# Nanobody mutations at a helical surface of ribonuclease HII

The target was ribonuclease HII from Actinomycetota, an enzyme that cleaves RNA in RNA–DNA hybrids. The site comprised a largely helical stretch with both acidic and basic side chains, neighbouring loops and a hydrophobic patch.

Target sequence: MPRAKKNRPTLDFENNLFSRGAKLIAGMDEVGRGCLAGPVSVGVAVISVDCVNPPENLADSKLLTHEQREELLPLVKTWVKDFAVGHASNDEIDEIGLTRALRRAGRRALVQLEAKPDHLILDGKHNWLMPEKETQNMFEKEFDDGPLSADLKIITQVKADLTCASVAAASIVAKTTRDQMMAELSKEFPNYFWAENKGYAAPEHLEAIKSFGATKYHRVSWKTFQHD

Starting nanobody (VHH): QVQLVESGGGLVQAGGSLRLSCAASGRHSIFHIMGWFRQAPGKEREFVAVVGRARGTTDYAHSVKGRFTISRDNAKNTVYLQMNSLKPEDTAVYYCAVQADVDGEGDSIYWGQGTQVTVSS

Residues were numbered sequentially along each chain, not by an antibody scheme. All structures and binding effects were computed and would require experimental confirmation. Each trial modified, and was compared with, the best design so far, termed the parent sequence. Mutated positions always belonged to the binder.

## Trial 1. Position 56

Isoleucine in place of Gly56, in CDR2, gave a better predicted binder and was carried forward. The backbone hydrogen bond to target Glu95 persisted, while binder His32 and Ala54 gained packing against that glutamate. The branched side chain may have stiffened the loop in a favourable shape.

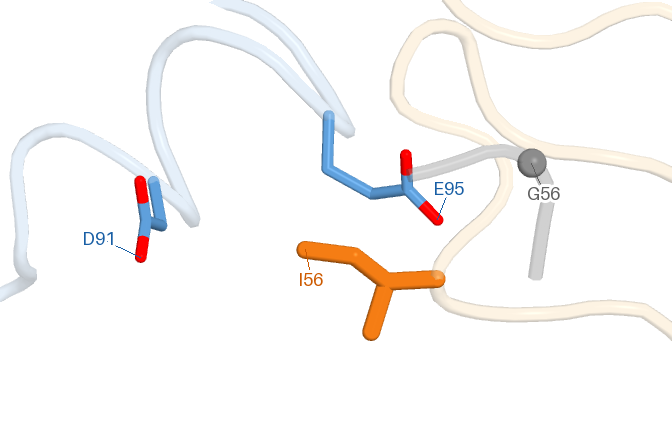
Isoleucine in place of Gly56 near target Asp91 and Glu95, with the old side chain gray, the new one orange and target residues blue. Dashes in these pictures mark polar contacts in a single prediction; the text counts only contacts that most of the models share.

## Trial 2. Position 50

The variant with isoleucine in place of Val50, in CDR2, behaved as a compromised binder in the prediction. Both side chains packed against target Phe139, Glu142 and Phe143, but binder Asp59 lost contact with Glu142, and His32 and Ala54 with Glu95. The extra carbon may have crowded an already filled space.

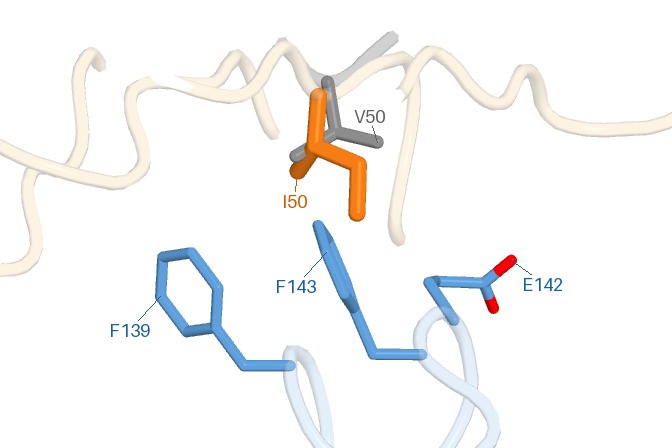
Isoleucine in place of Val50 beside target Phe139, Glu142 and Phe143.

## Trial 3. Position 106

Leucine in place of Gly106, in CDR3, was a predicted setback. Glycine had formed a backbone hydrogen bond to target Thr99, whereas leucine only rested against it. Nonpolar contact apparently could not compensate for the bond.

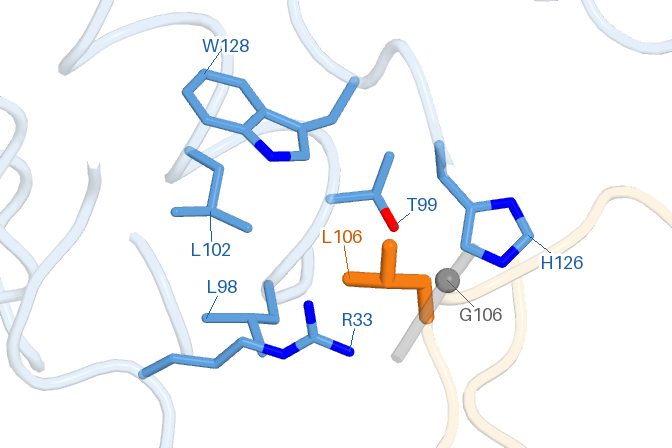
Leucine in place of Gly106 near target Leu98, Thr99 and His126.

## Trial 4. Position 32

With tyrosine in place of His32, in CDR1, predicted affinity went up, and the mutation was retained. Tyrosine kept contact with target Asp94, Ile96 and Gly97, left Glu95, and both packed against and hydrogen-bonded to Ser221. Its longer reach probably outweighed the accompanying loss of hydrogen bonds from binder Asp101.

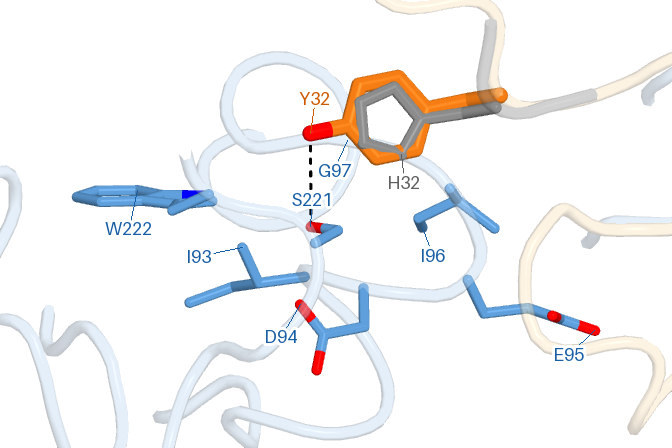
Tyrosine in place of His32 among target Asp94, Ile96, Gly97 and Ser221.

## Trial 5. Position 53

With tryptophan in place of Arg53, in CDR2, the binder was expected to grip the target better, and it became the parent sequence. The backbone bonds to target Glu95 remained, and the indole added packing against Asp94, Val220 and Ser221. Arginine had formed no salt bridge here, so a broad ring plausibly served better than a charge. Binder Asp101 and Gly104 also gained hydrogen bonds to target Thr99.

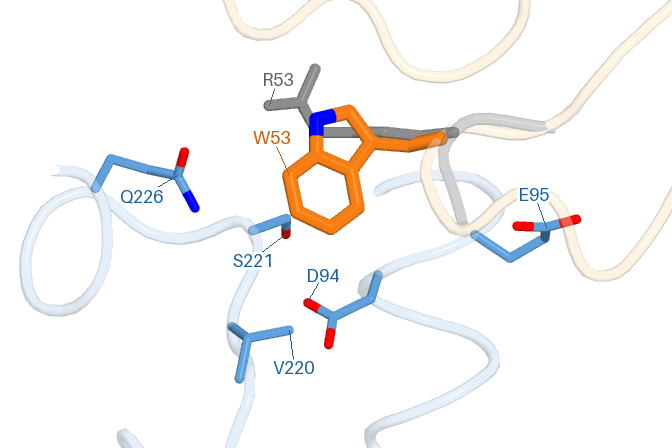
Tryptophan in place of Arg53 beside target Asp94, Glu95, Val220 and Ser221.

## Trial 6. Position 99

Glutamate in place of Gln99, in CDR3, gave a far worse predicted binder. Glutamine had hydrogen-bonded to target Arg100 and the Ile96 backbone. Glutamate formed a salt bridge with Arg100 but lost the backbone bond, presumably because a carboxylate cannot donate hydrogen as an amide does. Binder Tyr32 also disengaged from target Ser221.

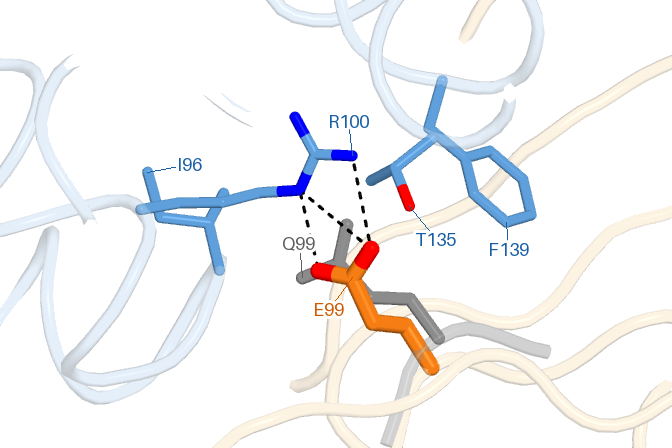
Glutamate in place of Gln99 near target Ile96 and Arg100.

## Trial 7. Position 104

The variant with aspartate in place of Gly104, in CDR3, was modelled as a severely compromised binder. Glycine's backbone bond to target Thr99 disappeared, as did those made by binder Asp101 and Gly106, and aspartate found no stable partner. The loop may have needed a backbone shape that glycine adopts most easily.

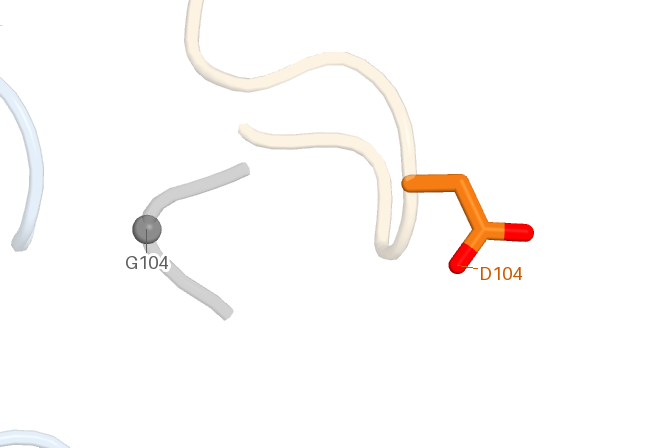
Aspartate in place of Gly104, with no target residue near enough to be drawn.

## Trial 8. Positions 28 and 99

Glycine in place of His28, in CDR1, together with glutamate in place of Gln99, was a computed setback. Glutamate again paired with target Arg100 and lacked the bond to the Ile96 backbone. The decline was smaller than with glutamate alone, which the contacts did not explain, since neither residue at position 28 steadily touched the target.

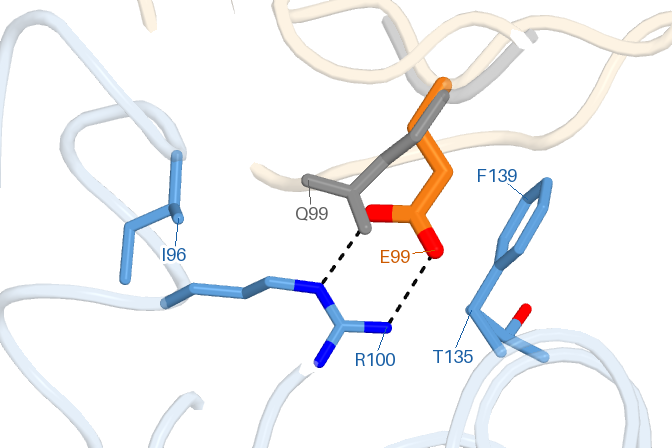
Glutamate in place of Gln99 in the double mutant, near target Ile96, Arg100 and Phe139.

## Trial 9. Position 54

With serine in place of Ala54, in CDR2, predicted affinity went down. Serine added a side-chain hydrogen bond to target Glu95, but binder Trp53 and Arg55 each lost a backbone bond to it. The hydroxyl may have competed with the loop's own backbone.

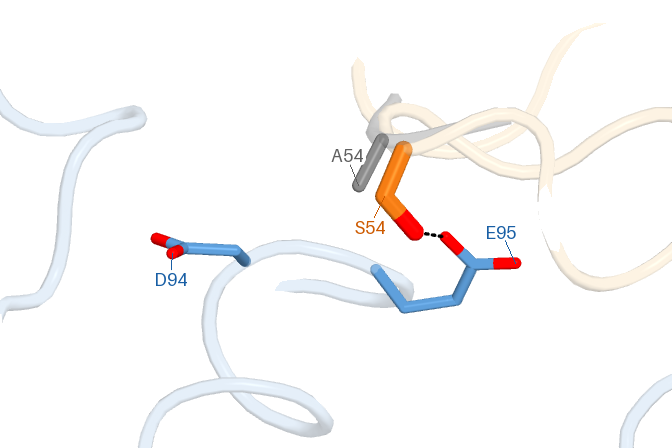
Serine in place of Ala54 beside target Asp94 and Glu95.

## Trial 10. Position 104

With phenylalanine in place of Gly104, the binder was predicted to hold the target less well. The ring packed against target Leu98, but position 104 and binder Asp101 lost their hydrogen bonds to Thr99. A charged and an aromatic replacement had thus disturbed the same network, suggesting a need for glycine itself.

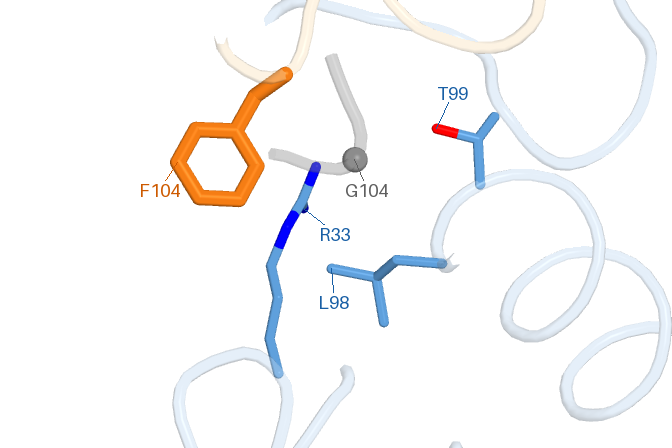
Phenylalanine in place of Gly104 near target Arg33, Leu98 and Thr99.

## Trial 11. Positions 54 and 109

Leucine in place of Ala54, with valine in place of Ile109 in CDR3, gave a better predicted binder, and both mutations were kept. Leucine preserved the backbone bond to target Glu95 and added packing against Asp91 and Asp94. Position 109 exchanged contacts with target Thr135, Met138 and Phe139 for one with Gln136. Neither mutation was tested alone, so their contributions could not be separated.

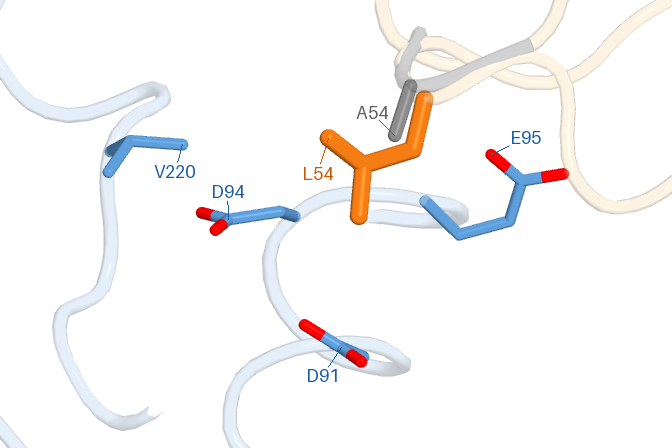
Leucine in place of Ala54 beside target Asp91, Asp94 and Glu95.

## Trial 12. Positions 101 and 106

The variant with arginine in place of Asp101 and asparagine in place of Gly106, both in CDR3, behaved as a greatly weakened binder in the model. Aspartate had hydrogen-bonded to target Leu98 and Thr99, whereas arginine only grazed Leu98 and Trp222. Asparagine bonded to target His126 instead of Thr99. Both mutations removed links to Thr99, and either could have caused the decline.

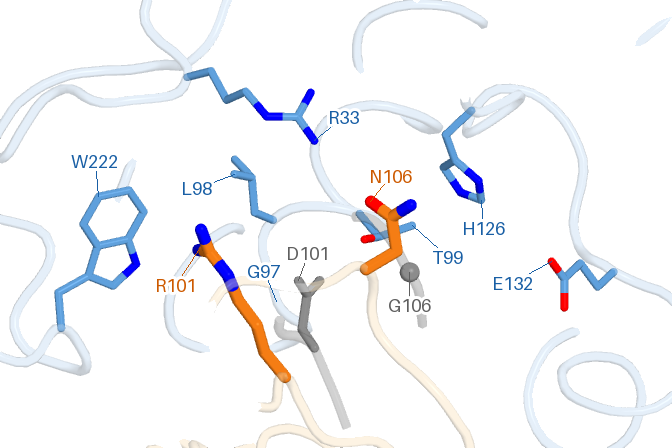
Arginine in place of Asp101 and asparagine in place of Gly106 near target Leu98, Thr99, His126 and Trp222.

## Trial 13. Position 59

Glutamate in place of Asp59, in CDR2, was a neutral change in predicted binding and was not adopted. Both acids lay against target Glu142, suggesting that the extra length mattered little.

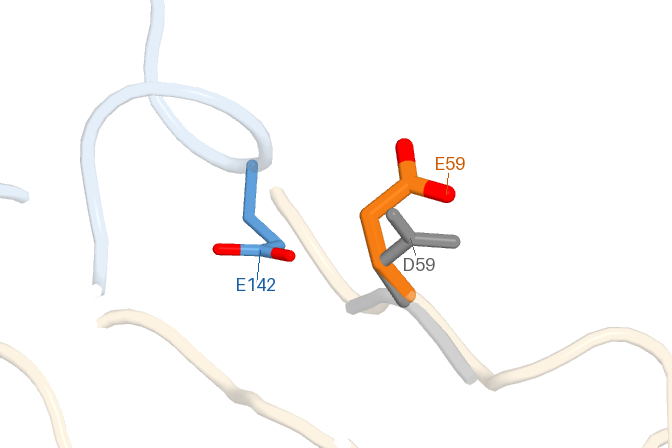
Glutamate in place of Asp59 beside target Glu142.

## Trial 14. Position 56

With glycine in place of Ile56, restoring the original residue, predicted affinity fell sharply. Isoleucine had packed against target Glu95 and bonded to it through the backbone. The variant could not be placed reliably on the target, so its contacts were unknown, but the result was consistent with isoleucine steadying CDR2.

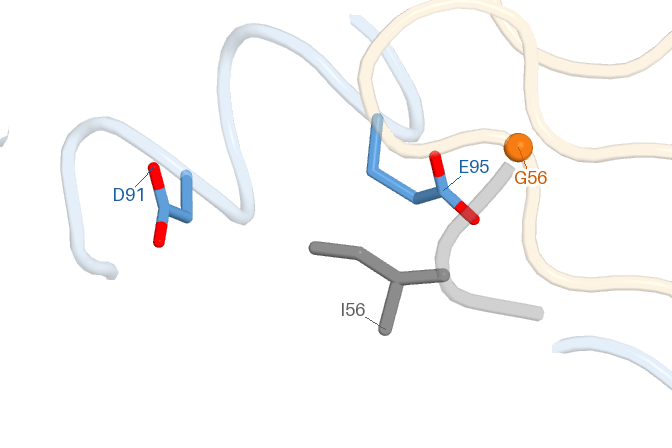
Glycine in place of Ile56, overlaid on the parent sequence's pose near target Asp91 and Glu95.

## Final design and target preferences

The best design came from trial 11 and carried the new residues Tyr32, Trp53, Leu54, Ile56 and Val109. It was predicted to bind far better than the starting nanobody, with a confidently modelled interface.

Final sequence: QVQLVESGGGLVQAGGSLRLSCAASGRHSIFYIMGWFRQAPGKEREFVAVVGWLRITTDYAHSVKGRFTISRDNAKNTVYLQMNSLKPEDTAVYYCAVQADVDGEGDSVYWGQGTQVTVSS

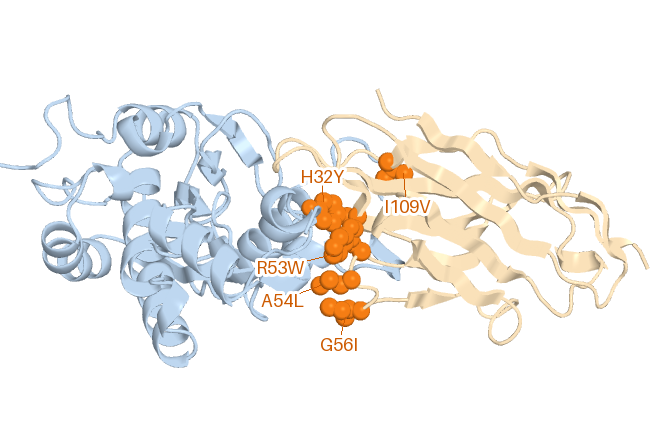
The final complex, with the target pale blue, the binder pale orange and the mutated side chains as orange spheres.

The predictions favoured an interface anchored on target Glu95, held by the backbone of binder residues 53–57, with a branched hydrophobic residue at 56. Large aromatics at binder positions 32 and 53 bridged target Asp94 and Ser221. Leucine at 54 and valine at 109 were favoured as a pair.

At a second anchor, target Thr99, the models preferred glycine at binder positions 104 and 106, alongside the hydrogen-bonding Asp101. The neutral amide of binder Gln99 suited target Arg100, and the compact Val50 suited the patch around target Phe139 and Phe143.

The predictions disfavoured replacing those CDR3 glycines, enlarging Val50 to isoleucine, and introducing serine at 54 or glutamate at 99. New side-chain contacts tended not to pay when they displaced backbone hydrogen bonds at the two anchors.